User: Which surface of the target does this nanobody cover? The target is a bacterial BolA family transcriptional regulator.

Target: MTTPDEIRRYLETALPGAEIAVEDTTGAGDHFEVRVSAAAFAGKTLVEQHQVVYRALGKLMPQIHALSLRTEAP

Starting nanobody: QLQLVESGGGLVQAGGSLRLSCTASGSFDYMGWFRQGPGKEREFVAFIIWSDGSTYYADSVKGRFTISRDNAKNTLYLQMNSLKSEDTAVYYCAAVSRRKVYYEFVWGKGTRVTVSS

Predicted complex (target, then binder):
Amino acid sequence: MTTPDEIRRYLETALPGAEIAVEDTTGAGDHFEVRVSAAAFAGKTLVEQHQVVYRALGKLMPQIHALSLRTEAP
Amino acid sequence: QLQLVESGGGLVQAGGSLRLSCTASGSFDYMGWFRQGPGKEREFVAFIIWSDGSTYYADSVKGRFTISRDNAKNTLYLQMNSLKSEDTAVYYCAAVSRRKVYYEFVWGKGTRVTVSS
């Protein structure tokens, strides 16, 4: 189980200056909707952008059952 | 509701081989494997695009691991050869489906692989 605030902190640490929105969609702390707009995504394929997010989440990944993810470059 | 069931983890000697499986209940656009070693961040291992079979590998596993699929069984495989101690990790199956403007990821609980020297 994790929280939107914890997810935001991990993402902000890895992607300084990114626009990040995080929502716990079920209230159970295991399903999240995440939107990330970051300059680091420019020139990357969609799969590569997703991998950047997964790497940023790190130790939280075991606590997340489902992640609805949108990535984009500004 | 997409669900994933992983299997195949275990203890193996360095230089050995192990095959991981992941069965999906539902539809998706791509599947893959991630891993998280002790004290390390979760890292990409391999992905396969379900529609055309295109594969992607992390440099650290290229040439040693093979990702594959069985369309009829909705099953993803990871054949791991020439295993090293640094391959010790919990391995996570993931499936990714497009839902409008989002890509929905579903994870398994992971299967532990321990490579002993």

Advisor: It covers a helix carrying the target's L46, V47, H50, Q51 and Y54, and the neighbouring strand from A66 to R70. The binder's Y103 and F105 form backbone hydrogen bonds with that strand, while its Y30, F34, F44 and F47 meet the helix. Every structure and outcome here comes from computation, with nothing measured. Numbering runs sequentially along each chain and follows no antibody scheme.

User: The first round changes the binder from F to H at position 47 and Y to R at position 102. What happens?

Advisor: The modelled interaction gets much weaker. The binder's F47 rests against the target's V47, and its Y102 lies across the target's E33, S68, L69 and R70. The variant cannot be placed reliably. Arginine may be repelled by the target's R70, but either swap could be responsible.

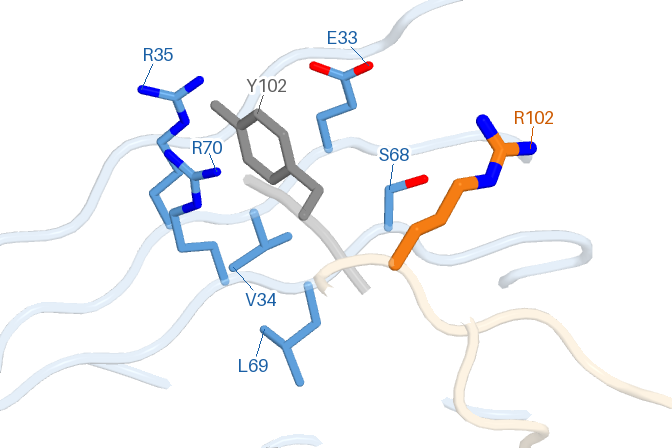
Y to R at position 102, with the old side chain gray, the new one orange and target residues, including E33, S68 and R70, blue. Here and below, any dashes link polar atoms that lie close in one sampled model; the text goes by what most predictions agree on, which may be fewer bonds.

User: What about V to N at position 101?

Advisor: This is a far poorer predicted binder. Valine leans on the target's R70, and with asparagine no dependable arrangement emerges. A short, neutral amide may give up that nonpolar contact without offering the arginine enough in return.

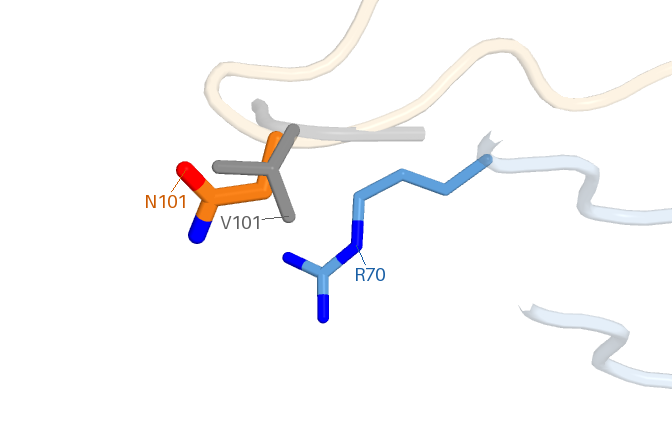
V to N at position 101, beside the target's R70.

User: And V to W at position 101 with Y to F at position 103?

Advisor: The pair is predicted to impair binding severely. In the starting design, V101 touches the target's R70, and Y103 nestles against the target's L46 and H50. The variant's placement is uncertain. Tryptophan may be too bulky, or the tyrosine hydroxyl may matter; this round cannot separate the two.

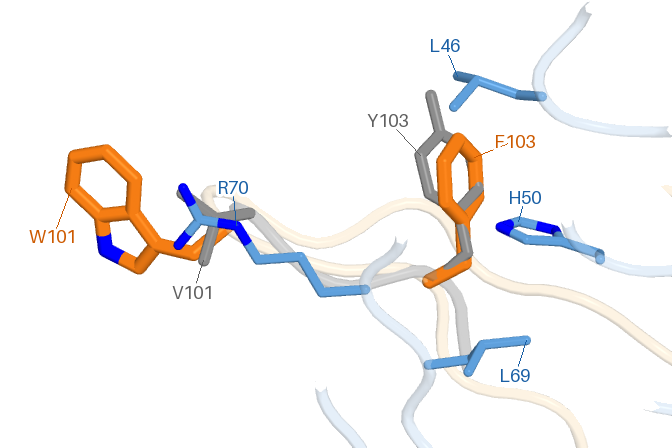
V to W at position 101 and Y to F at position 103, with the target's L46, H50, L69 and R70.

User: How does F to G at position 47 fare?

Advisor: The modelled interface deteriorates sharply. Glycine removes the ring that covers the target's V47, and the binder no longer settles in a clear position. That suggests hydrophobic cover on this helix matters, though glycine could also loosen the nanobody's own framework.

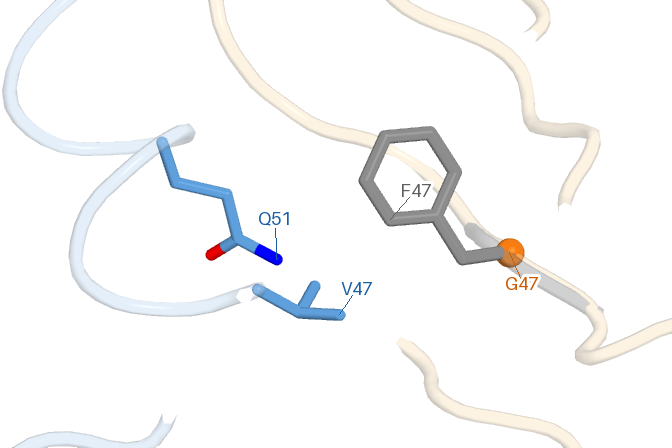
F to G at position 47, laid onto the earlier design's pose near the target's V47 and Q51.

User: What does Y to A at position 102 do?

Advisor: It is inferior by the score. Tyrosine spans the target's E33 and S68 through R70, whereas the alanine variant has no trustworthy placement. A methyl group presumably cannot cover the face of a sheet as a broad ring does.

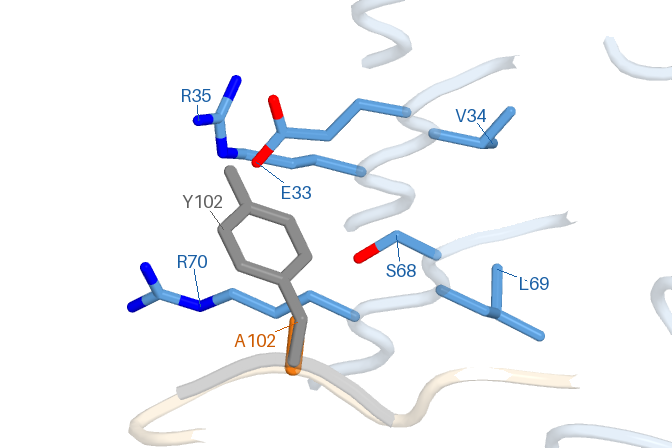
Y to A at position 102, facing the target's E33, S68, L69 and R70.

User: Suppose we combine Y to Q at position 102 and Y to V at position 103?

Advisor: Predicted binding falls steeply. The binder loses both the ring over the target's sheet and the ring against the target's L46 and H50. Reduced coverage is a plausible cause, but the new complex is too uncertain to interpret.

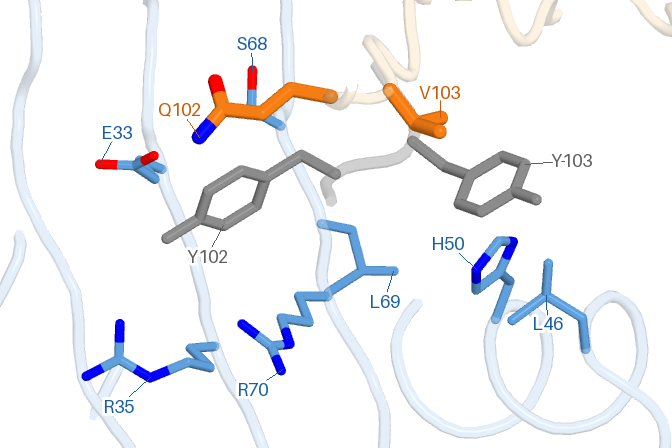
Y to Q at position 102 and Y to V at position 103, laid onto the earlier design's pose by the target's E33, L46, H50 and R70.

User: What comes of D to V at position 29 with V to E at position 101?

Advisor: The modelled interaction gets stronger. Like valine, E101 lies against the target's R70, but its negative charge adds a salt bridge. Position 29 has no consistent target contact before or after. Elsewhere, the binder's Y30 gains packing against the target's H50 and a hydrogen bond to Y54, and the binder's Y56 reaches the target's V47. Charge pairing is an appealing explanation, although neither swap is tested alone. Both are carried into the working design.

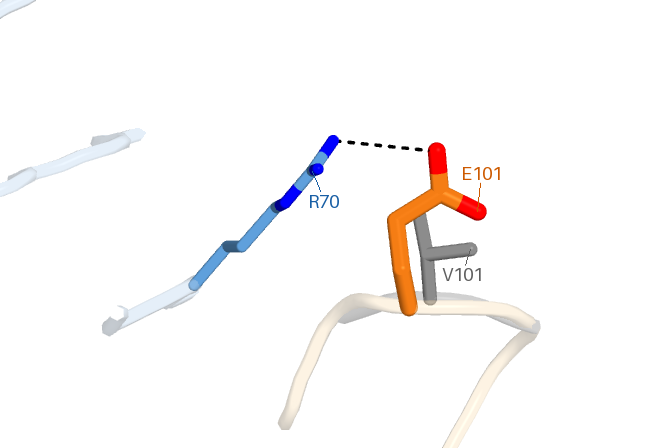
V to E at position 101, next to the target's R70.

User: From there, what about Y to H at position 30 and Y to E at position 102?

Advisor: The result is far inferior by the score. The binder's Y30 touches the target's V47 and H50 and hydrogen bonds to H50 and Y54. The shorter histidine may not reach as far, while glutamate at 102 would replace a ring with a negative charge near the target's acidic E33. Without a credible pose, both ideas remain conjecture.

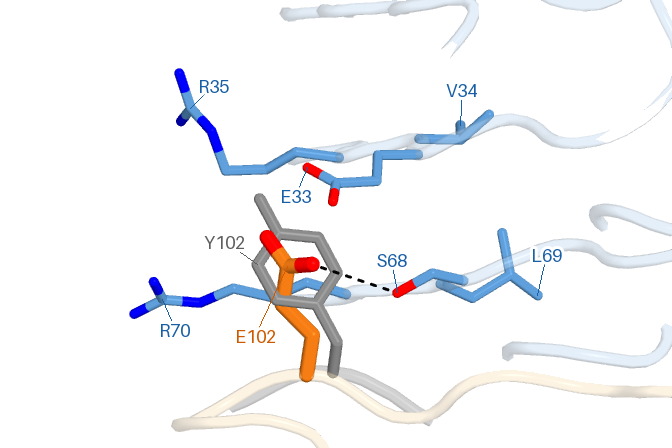
Y to E at position 102, with the target's E33, R35, S68 and R70.

User: And Y to I at position 56 plus Y to W at position 103?

Advisor: Together they make a much poorer predicted binder. In the working design, Y56 hydrogen bonds to the target's T45 and contacts V47, while Y103 sits against the target's L46 and H50. Isoleucine cannot supply that hydrogen bond, and tryptophan may crowd the helix, but the variant's contacts are unresolved.

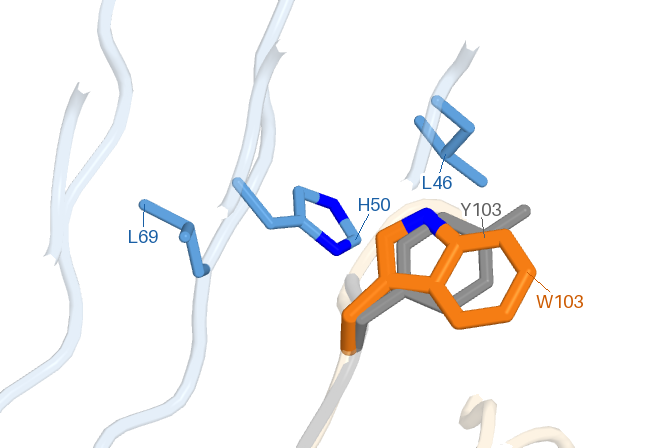
Y to W at position 103, among the target's L46, H50 and L69.

User: How about Y to D at position 56 with E to S at position 104?

Advisor: The modelled interface deteriorates badly, leaving no reliable pose. Aspartate removes the ring beside the target's T45 and V47 and may put a like charge near its E48. The binder's E104 only grazes the target's L67 and S68, but a contribution from that swap cannot be excluded.

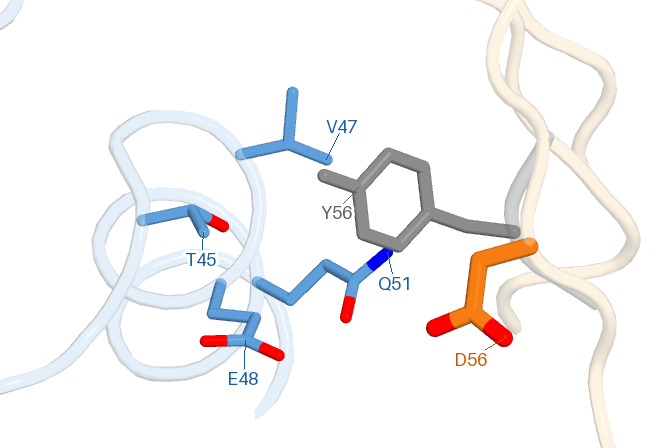
Y to D at position 56, laid onto the earlier design's pose beside the target's T45, V47, E48 and Q51.

User: What happens with Y to N at position 103 alone?

Advisor: It is predicted to impair binding. Asparagine keeps the backbone hydrogen bond to the target's L69 and still touches H50, but the contact with L46 disappears. The strand pairing survives, so the cost probably comes from the side chain's shorter reach across the helix.

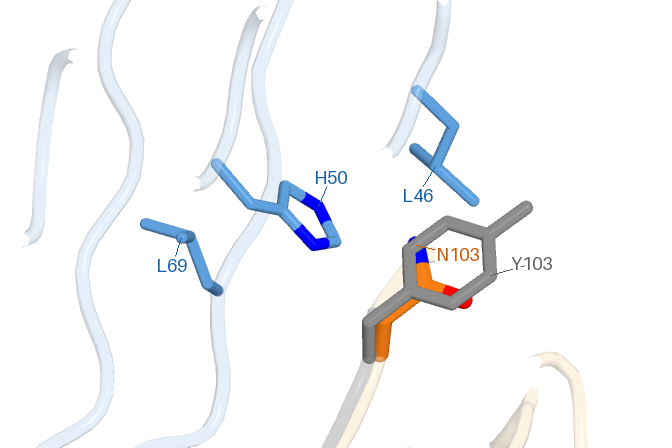
Y to N at position 103, near the target's L46, H50 and L69.

User: And Y to M at position 103?

Advisor: The modelled interaction becomes far weaker. None of tyrosine's contacts with the target's L46, H50 and L69 can be confirmed for methionine, because the binder's position is uncertain. A flexible hydrophobic chain seems a poor substitute for the flat, rigid ring.

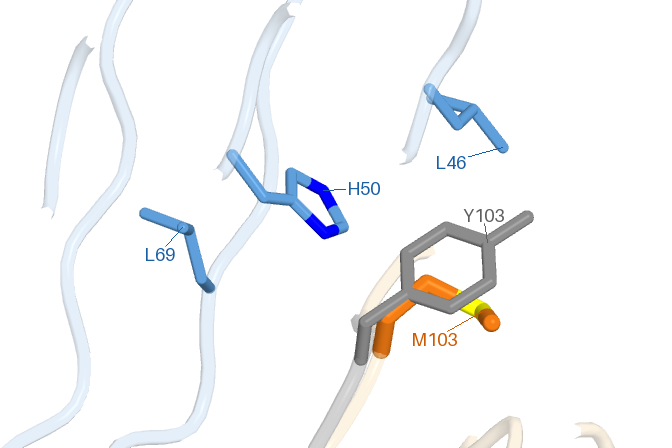
Y to M at position 103, with the target's L46, H50 and L69.

User: What about Y to L at position 103?

Advisor: Leucine is also greatly inferior by the score, with no convincing placement against the target's L46 and H50. Hydrophobicity alone appears insufficient. Since polar asparagine costs less than leucine or methionine, the site may favor tyrosine's combination of reach and polarity.

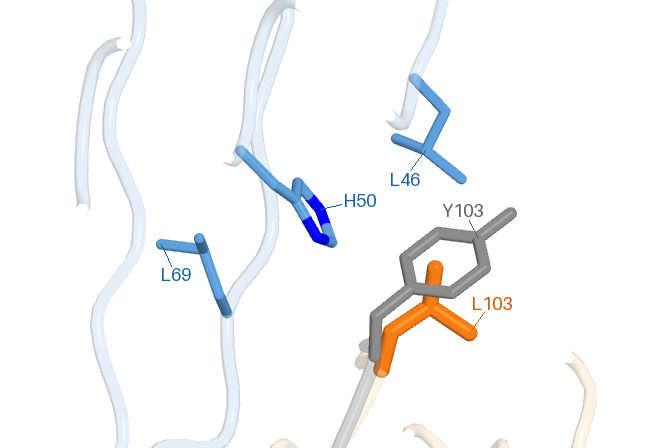
Y to L at position 103, alongside the target's L46, H50 and L69.

User: How does E to L at position 104 turn out?

Advisor: It is a far better predicted binder and becomes the working design. Glutamate only skims the target's L67 and S68; leucine brushes those and A66, and the binder's F105 gains contact with the target's M61. Such modest changes do not fully explain so large a gain. Leucine may be easier to shield from water than a charged group, or may steady the binder segment that pairs with the target's strand.

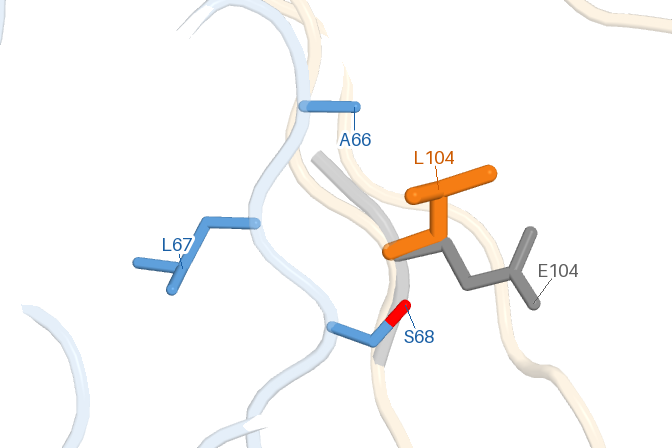
E to L at position 104, by the target's A66, L67 and S68.

User: What follows from F to V at position 28 and I to H at position 49?

Advisor: The modelled interface improves, and both swaps join the working design. Neither residue at 28 keeps a contact with the target, and histidine at 49, like isoleucine, scarcely meets the target's V47. The binder's Y56 picks up contact with the target's E48 and regains the hydrogen bond to T45 seen in earlier rounds. The effect may be indirect, and it cannot be assigned to either swap.

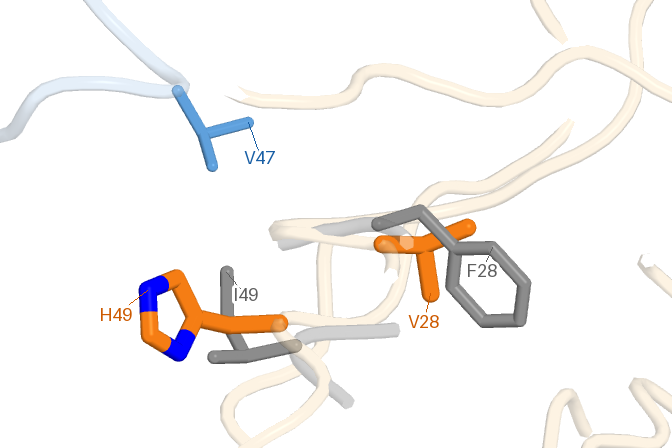
F to V at position 28 and I to H at position 49, with the target's V47.

User: And Y to M at position 30 with F to Y at position 47?

Advisor: These are predicted to impair binding greatly, and the complex loses its defined arrangement. Methionine cannot reproduce tyrosine's hydrogen bonds to the target's H50 and Y54. The binder's F47 by now fits against the target's V47, Q51 and Y54, where an added hydroxyl might lack room. Either swap could account for the loss, and neither is kept.

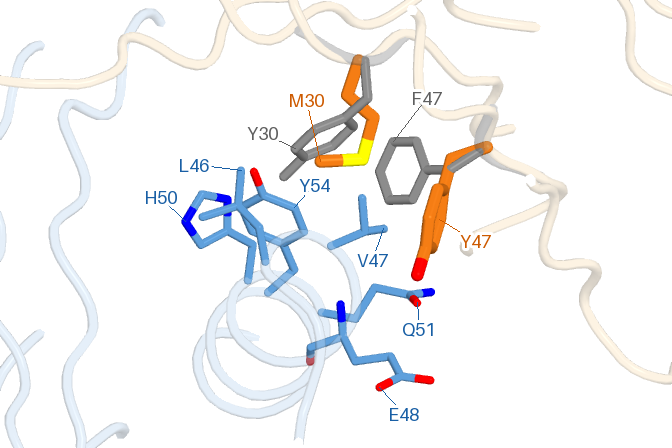
Y to M at position 30 and F to Y at position 47, laid onto the earlier design's pose by the target's V47, H50, Q51 and Y54.

User: Which design is best overall?

Advisor: The best combines F to V at position 28, D to V at position 29, I to H at position 49, V to E at position 101 and E to L at position 104. It is a far better predicted binder than the start, with a confidently modelled interface.

Its sequence: QLQLVESGGGLVQAGGSLRLSCTASGSVVYMGWFRQGPGKEREFVAFIHWSDGSTYYADSVKGRFTISRDNAKNTLYLQMNSLKSEDTAVYYCAAVSRRKEYYLFVWGKGTRVTVSS

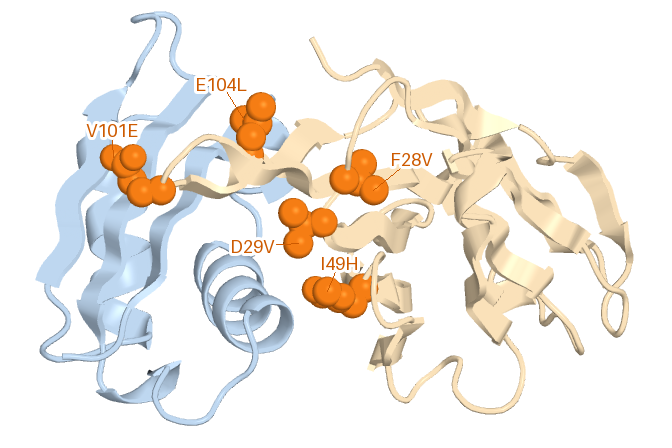
The whole final complex, with the target pale blue, the binder pale orange and side chains that differ from the start as orange spheres.

User: So what does this target want from a binder?

Advisor: The predictions favor backbone pairing with the target's L67 and L69, surrounded by aromatic side chains. The binder's Y102 covers the sheet and hydrogen bonds to the target's E33, while Y103 reaches the target's L46 and H50. The binder's F105 and W107 both meet the target's M61, though neither is varied. Along the helix, the favored design keeps a hydrophobic ring at binder position 47 and hydrogen-bonding tyrosines at 30 and 56, the latter two tested only in paired swaps.

Leucine in place of glutamate at binder position 104 gives the clearest predicted gain. Glutamate at 101 plausibly suits the target's R70, but it arrives with another swap, and the final model keeps their contact without the salt bridge. The predictions argue against asparagine at 101, stripping the ring from 47 or 102, and trading Y103 for either a small polar or a nonaromatic hydrophobic side chain.